Q: What chemical problem does this site pose for a binder?

A: The target is an L,D-TPase catalytic domain-containing protein from Rhizobiaceae. The site is mostly loops, where acidic and basic side chains mingle with prolines. Such a surface is well hydrated, so a binder must repay the cost of displacing water while accommodating both kinds of charge. All structures and binding effects here are computed by a model that assesses predicted interfaces, and none is measured.

Q: The target sequence is: MVTVRSAPGNACRGIVSFGGITVPAALGRSGRTALKREGDGATPIAVMRLLYGFTRGDRVQALRTSLPMRRISRDMLWCDQPEHPSYNRLVRAPFRSSHEDMMRQDGLYDICLVLDWNITSRRRYRGSAIFFHLIKPGYPPTAGCVAISLKDMRRLIPFLRRGTIVRVL

The starting minibinder, 67 residues long, is: QSRREQLLDIFYEGYREAKHQKRALVEISDELRKRDEARAQRLSKAVTRVFQPVFDFYDALIRRALQ

Here is the predicted structure of the unmutated complex.
Amino acid sequence: MVTVRSAPGNACRGIVSFGGITVPAALGRSGRTALKREGDGATPIAVMRLLYGFTRGDRVQALRTSLPMRRISRDMLWCDQPEHPSYNRLVRAPFRSSHEDMMRQDGLYDICLVLDWNITSRRRYRGSAIFFHLIKPGYPPTAGCVAISLKDMRRLIPFLRRGTIVRVL
Amino acid sequence: QSRREQLLDIFYEGYREAKHQKRALVEISDELRKRDEARAQRLSKAVTRVFQPVFDFYDALIRRALQ
């Protein structure tokens, strides 16, 4: 089980633990919330499951994991429009509604793991695109995702698989 | 292209523009955070609160156009 907690004294910083491994993380700029809404900038307090992940195959080599991984392509987008029928789903370009590009220039999604937040139920406005991905230098806050360094992700991911529990406290 | 589809395109574009404007202001709060974390947190929360009615407005328009 992966555990995510707030760091002491900083609601936007976290601590990710798995087994004997403990690493720093960035959390949502609004901290954590039990009442997640689309656009609120908070990381949901929840028990979630890892489903699969994305990788930039041209930037990340020799990744050993039992978690199903897909190579990112330029046409992979994630819909975050609450009223759209594809809300909180992977869609393909061209796509005119609001979305995130999976092929980011800044490398945040060079390894990007999909958590099951609002994936099965898919209630409008309850949040979308809650991922476990890579940080920017300095660990600035996320929009609600959990972010760790590439080095720390490489330490954790060999032990991750579909259905691994991620508990945000 | 139907009139319904033309309206949806306008509303989707409006939503997308509002999201970009909000993101730009959030990035300003991230820069402020380097100097004043408490003020940056207040600014980030205020930006989120101010933009929520704008998103609610576009969501309502999109919902009506889909009926």

Round 1 makes D30E/R33Y in the binder's first helix. What happens?

A: It ranks lower than the start. Binder Asp30 originally forms a salt bridge with target Arg29, while binder Arg33 rests against target Pro141. The variant cannot be placed reliably, so its contacts are unknown, and neither mutation can be singled out.

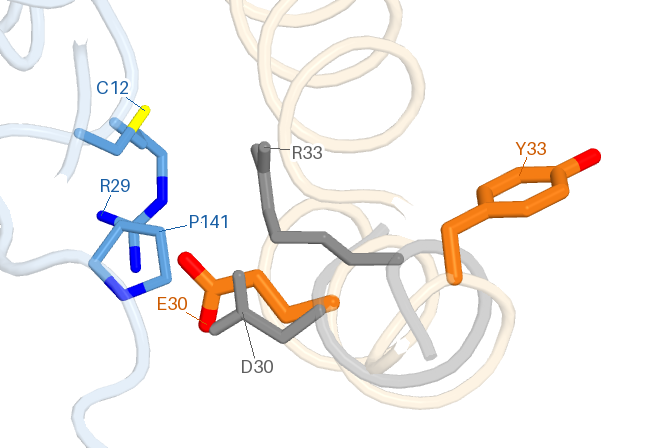
D30E/R33Y is overlaid on the earlier pose, with old side chains gray, new ones orange, and target Cys12, Arg29 and Pro141 blue. The close-ups each come from a single predicted structure, whose polar contacts are dashed; the description keeps to bonds found in a majority of the models.

Q: What about Y12L/Y15L, also in the first helix?

A: The pair is predicted to diminish binding. Binder Tyr12 lies against target His84 and Ser97, and binder Tyr15 against target Gln81 and Ser98. Leucines lack both ring and hydroxyl and may fit these polar loops poorly, though no dependable pose emerges to show it.

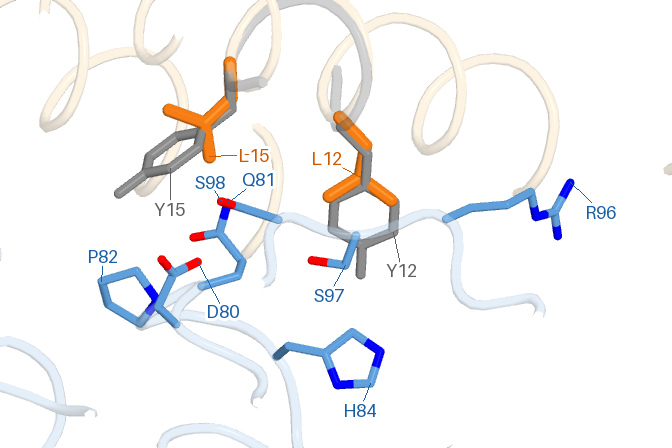
Y12L/Y15L is overlaid on the earlier pose near target Gln81, His84, Ser97 and Ser98.

Q: How does Y15N/I62Y fare in round 3?

A: It ranks lower, and its placement is uncertain. The binder gives up its ring beside target Gln81 and Ser98, while a bulkier residue replaces second-helix Ile62 against target Glu83. Either change could be responsible.

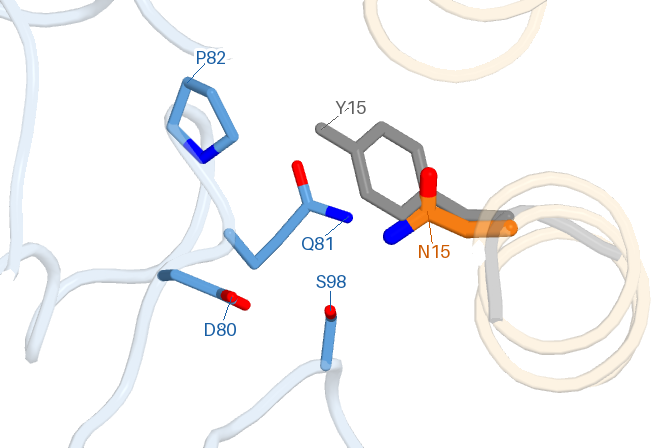
Y15N is overlaid on the earlier pose beside target Asp80, Gln81, Pro82 and Ser98.

Q: And I10L/K22R in the first helix?

A: The ranking is about level, so the start is retained. Binder position 10 has no consistent target contact with either side chain. Binder Lys22 hydrogen-bonds to the backbone of target Gly39, whereas its replacement sits near the like charge of target Arg29. That looks unfavorable, so the contacts do not explain the tie.

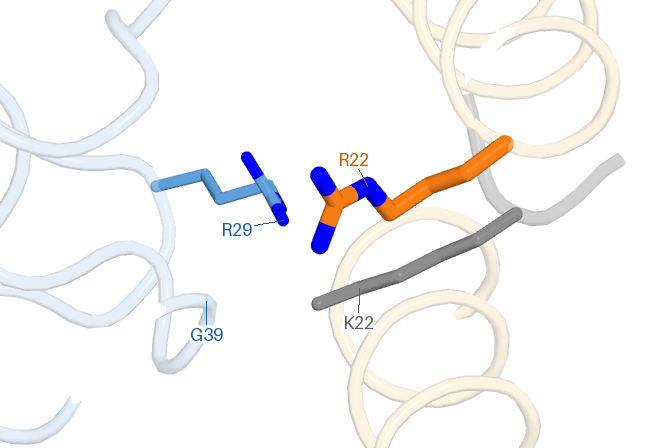
K22R is shown with target Arg29 and Gly39.

Q: Round 6 makes R23K alone. What follows?

A: Predicted binding diminishes. In the binder's first helix, Arg23 forms a salt bridge with target Glu100. Lysine keeps the charge, with less reach and fewer hydrogen-bond donors, but there is no trustworthy pose to show whether that matters.

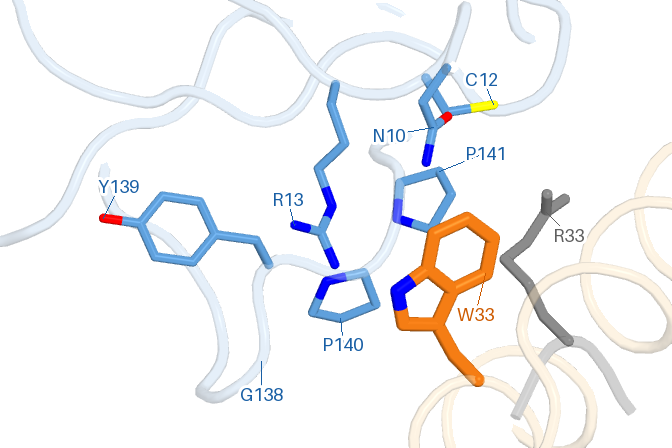
R23K is shown with target Glu100.

Q: Round 5 belongs before that one. How does its pair, R16E/R33W, compare?

A: It ranks lower than the start, without a reliable placement. Binder Arg16 originally hydrogen-bonds to the backbone of target Arg96, and binder Arg33 leans on target Pro141. Glutamate cannot donate that bond, and tryptophan is much less flexible than arginine, but the two effects cannot be separated.

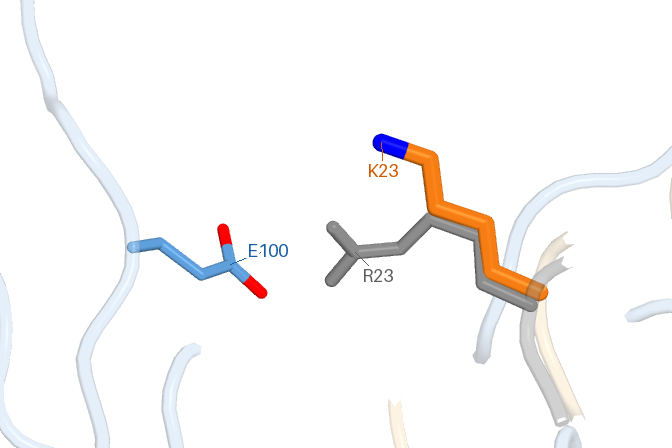
R23K is shown beside target Glu100.

Q: What does Y12F do in round 7?

A: It is predicted to diminish binding. Only a hydroxyl disappears from the binder ring that meets target His84 and Ser97, yet the pose becomes uncertain. This suggests that the polar tip matters, although no specific hydrogen bond accounts for it.

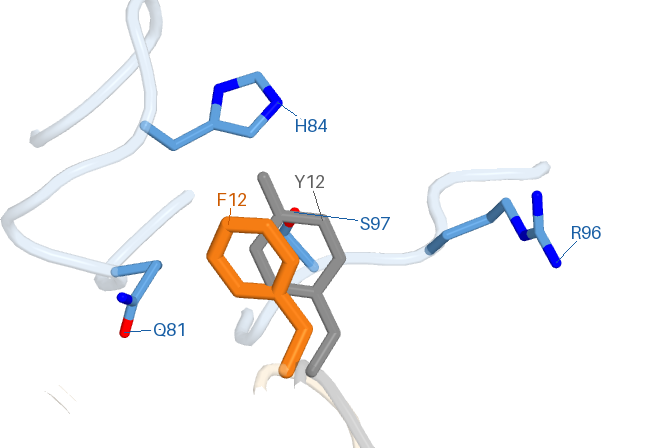
Y12F is shown with target Gln81, His84, Arg96 and Ser97.

Q: What about Y15R in round 8?

A: It ranks far higher and becomes the best design so far. Where tyrosine lies against target Gln81 and Ser98, binder Arg15 only grazes them and Pro82. Elsewhere, binder Arg16 settles against target Ser97, binder Lys19 gains a salt bridge to target Glu100, and binder Asp59 hydrogen-bonds to target Gln81. Binder Lys19 loses its bond to target Ser98, and binder Thr48 leaves target Asp40. A flexible cation may suit the neighborhood of target Asp80 and let nearby residues seat better.

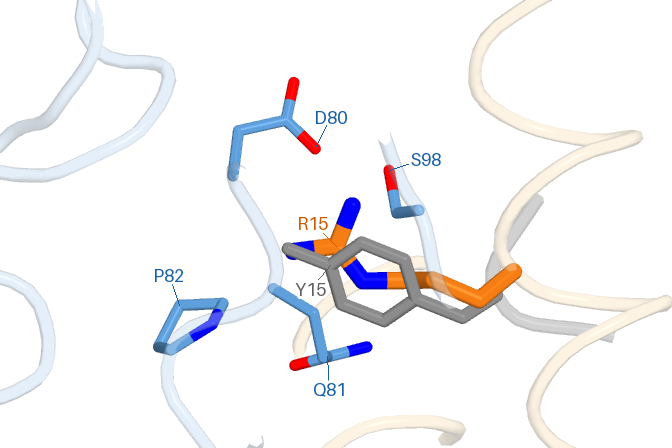
Y15R is shown with target Asp80, Gln81, Pro82 and Ser98.

Q: With Y15R carried forward, how does R33T do?

A: It ranks lower. Binder Arg33 rests on target Pro141 despite the nearby positive charge of target Arg29, while threonine finds no lasting contact. Binder Asp30 also loses target Pro140, and binder Gln41 its hydrogen bond to the target's Arg29 backbone. The long side chain's packing may outweigh the repulsion.

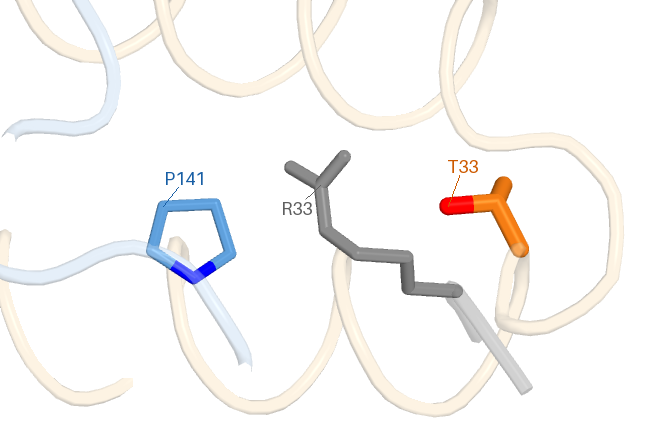
R33T is shown with target Pro141.

Q: And K19N in round 10?

A: Predicted binding diminishes. From the first helix, binder Lys19 bridges target Asp80 and Glu100 and hydrogen-bonds to the backbone of target His99. Asparagine merely brushes target Ser98, probably lacking the length and charge to serve that acidic cluster.

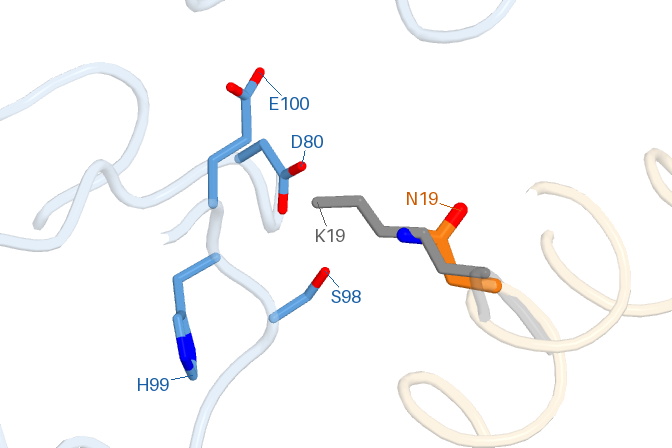
K19N is shown with target Asp80, Ser98, His99 and Glu100.

Q: What comes of K19R/Q41D?

A: The pair ranks far lower. Binder Arg19 keeps both salt bridges and the backbone bond, and also presses against target Asp80 and Glu100. In the binder's second helix, Asp41 loses glutamine's bond to the target's Arg29 backbone and only skims target Cys12. That loss or arginine's bulk could be costly, but neither is isolated.

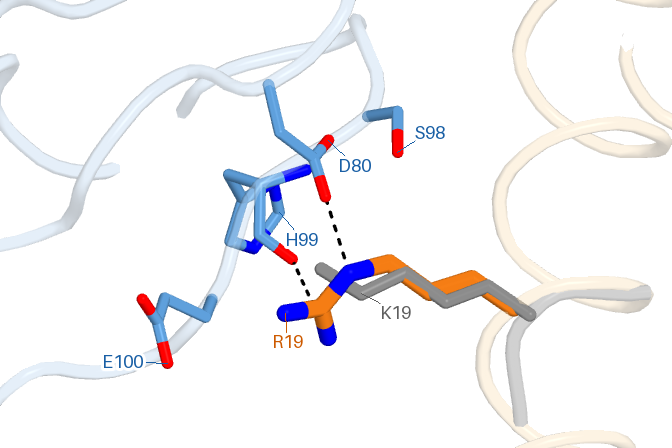
K19R is shown with target Asp80, Ser98, His99 and Glu100.

Q: Round 12 makes V26E/S44D, one mutation in each helix. What is the result?

A: It is predicted to boost binding, and both mutations join Y15R in the best design so far. Previously, binder Val26 rests against target Arg29 and binder Ser44 hardly reaches it. Now Glu26 and Asp44 each lie against that arginine and form a salt bridge with it. This charge pairing plausibly outweighs the loss of binder Gln41's backbone bond and of binder Asp9's packing on target Arg96, though the credit belongs to the pair.

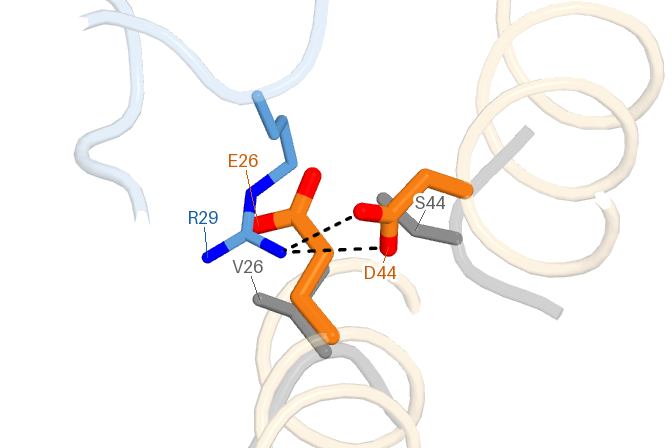
V26E/S44D is shown with target Arg29.

Q: How does D9E/R63M compare with that design?

A: It ranks far lower. Binder Asp9 has a salt bridge to target Arg96, while Glu9 only lies alongside it. In the second helix, binder Arg63 packs and pairs with target Glu83, which Met63 scarcely meets. Binder Glu5 and Tyr12 also lose target Arg96, and binder Leu66 loses target Glu83, although Tyr12 gains target Gln81. Disturbing both charged patches may explain the size of the drop.

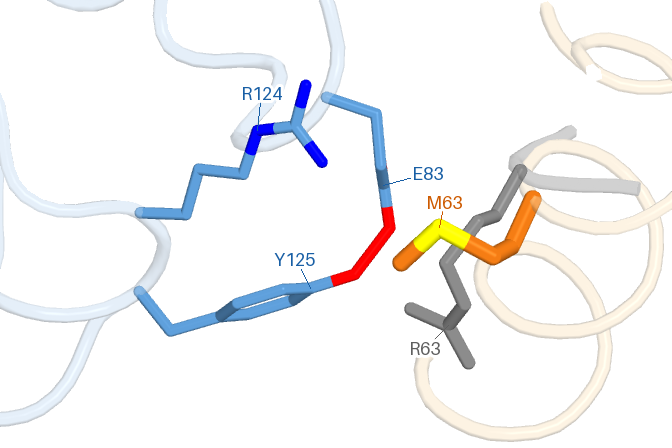
R63M is shown with target Glu83, Arg124 and Tyr125.

Q: Round 14 returns to R23K. What happens in this background?

A: Predicted binding is essentially unchanged, and arginine stays. Either binder residue forms a salt bridge with target Glu100 while sitting near the like charge of target Arg104. The contrast with round 6 suggests that the intervening mutations make the interface more tolerant.

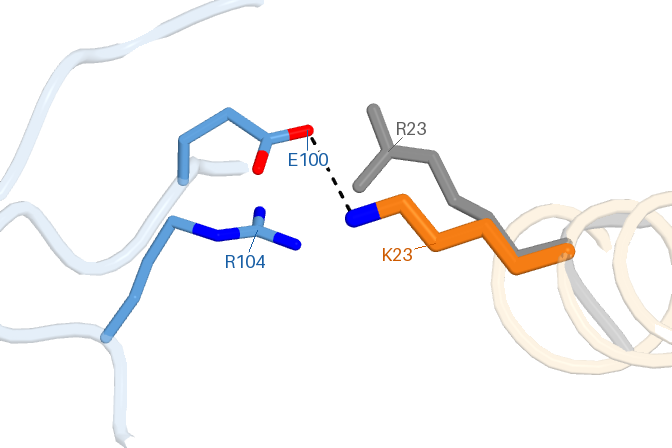
R23K is shown with target Glu100 and Arg104.

Q: And R15N/I62V?

A: This is predicted to diminish binding greatly. Binder Asn15 replaces arginine's glancing contacts with a hydrogen bond to target Ser98, and binder Lys19 gains one too. Binder Val62 meets target Glu83 as isoleucine does. However, binder Arg16 loses its packing on target Ser97 and Ser98, and binder Glu5 its bridge to target Arg96. New hydrogen bonds apparently need not improve the overall fit, whichever mutation is responsible.

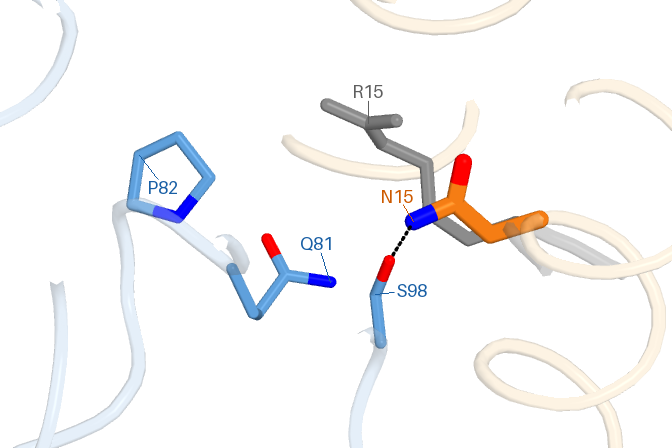
R15N is shown with target Gln81, Pro82 and Ser98.

Q: What does Q52R do in the second helix?

A: It ranks about the same and is not kept. Binder Gln52 just grazes target Glu38 and Gly39, whereas arginine approaches the like charge of target Arg37. Binder Glu5 also loses its bridge to target Arg96, so neither change seems to carry much weight.

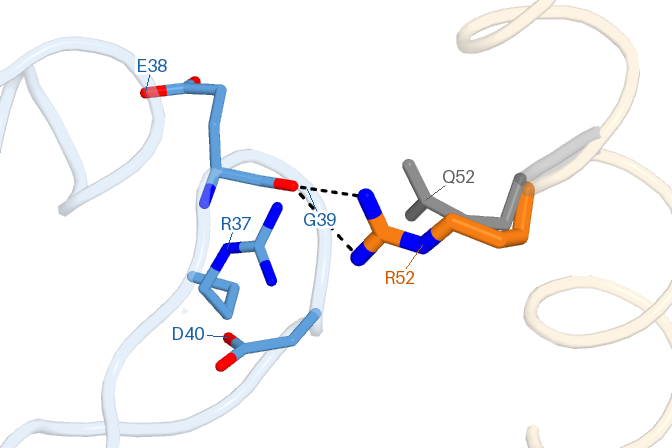
Q52R is shown with target Arg37, Glu38, Gly39 and Asp40.

Q: What about E5Q/R33V in round 17?

A: The variant ranks lower. Neutral Gln5 in the binder gives up the salt bridge to target Arg96. Binder Val33 meets target Pro140 instead of Pro141 and avoids the like charge of target Arg29. Binder Asp9 gains packing on target Arg96, and binder Asp30 a bridge to target Lys136, but these apparently do not compensate. Either mutation could contribute.

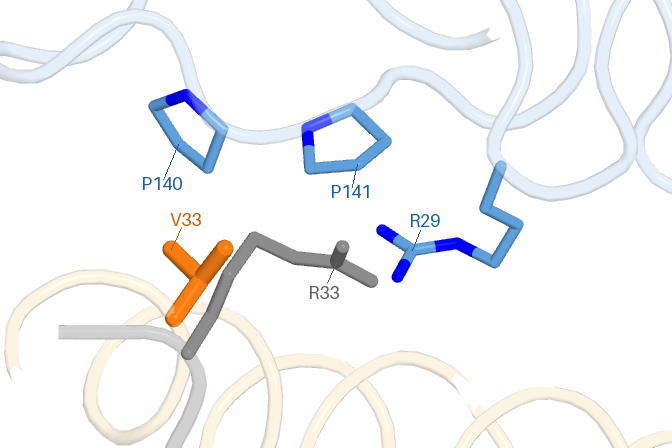
R33V is shown with target Arg29, Pro140 and Pro141.

Q: How does R23N/D44E fare?

A: Predicted binding diminishes sharply. Binder Glu44 preserves aspartate's packing and salt bridge with target Arg29, but binder Asn23 has no stable partner. Target Glu100 loses its bridges to both binder positions 23 and 19, and binder Arg16 leaves target Ser97, while binder Asp30 gains a bridge to target Lys136. The abandoned glutamate is a plausible cause, though the mutations are not tested separately.

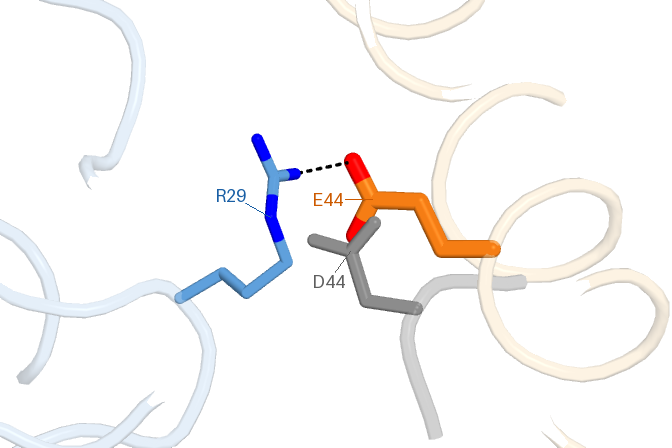
D44E is shown with target Arg29.

Q: And R63T?

A: It ranks lower. Binder Arg63 lies along target Glu83 and pairs with its charge, whereas threonine hardly reaches it. Binder Leu66 loses that glutamate too, although binder Asp30 gains a bridge to target Lys136. Together with the methionine variant, this suggests that position 63 needs a long, positive side chain.

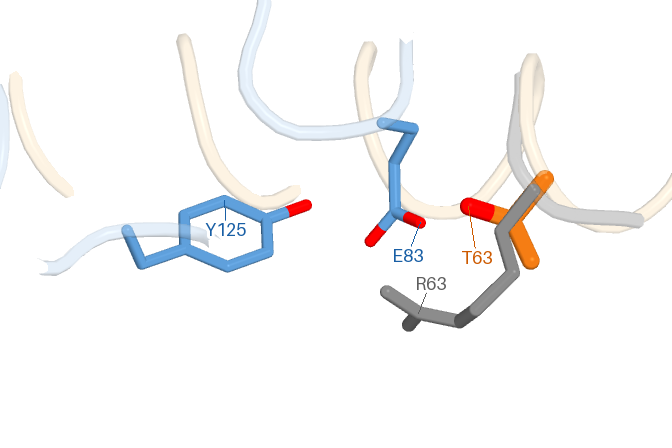
R63T is shown with target Glu83 and Tyr125.

Q: Which design is best overall?

A: The one carrying Y15R/V26E/S44D, which ranks far higher than the start and has a confidently predicted interface. Its sequence is: QSRREQLLDIFYEGRREAKHQKRALEEISDELRKRDEARAQRLDKAVTRVFQPVFDFYDALIRRALQ

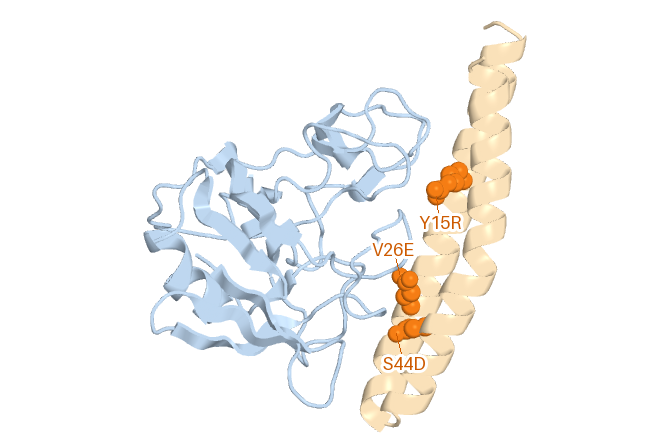
The whole final complex has the target in pale blue, the binder in pale orange, and the Y15R/V26E/S44D side chains as orange spheres.

Q: What does this target want from a binder?

A: The predictions favor charges matched patch by patch. Acidic binder residues at 26, 30 and 44 surround target Arg29, and binder Asp9 pairs with target Arg96. Long cations serve the target's acids: binder Lys19 for Asp80 and Glu100, binder Arg63 for Glu83, and binder Arg23 for Glu100, with lysine tolerated at 23 in the improved design.

They also favor arginine at binder position 15, apparently for indirect reasons, binder Tyr12 and Arg16 along the target's loop from Arg96 to Ser98, and binder Arg33 against target Pro141. They argue against short, neutral replacements at binder positions 19, 33 and 63, probably at 23 as well, and against removing the Tyr12 hydroxyl, at least in the starting design. An added contact is a poor guide alone, because a variant can gain one while losing others across the interface.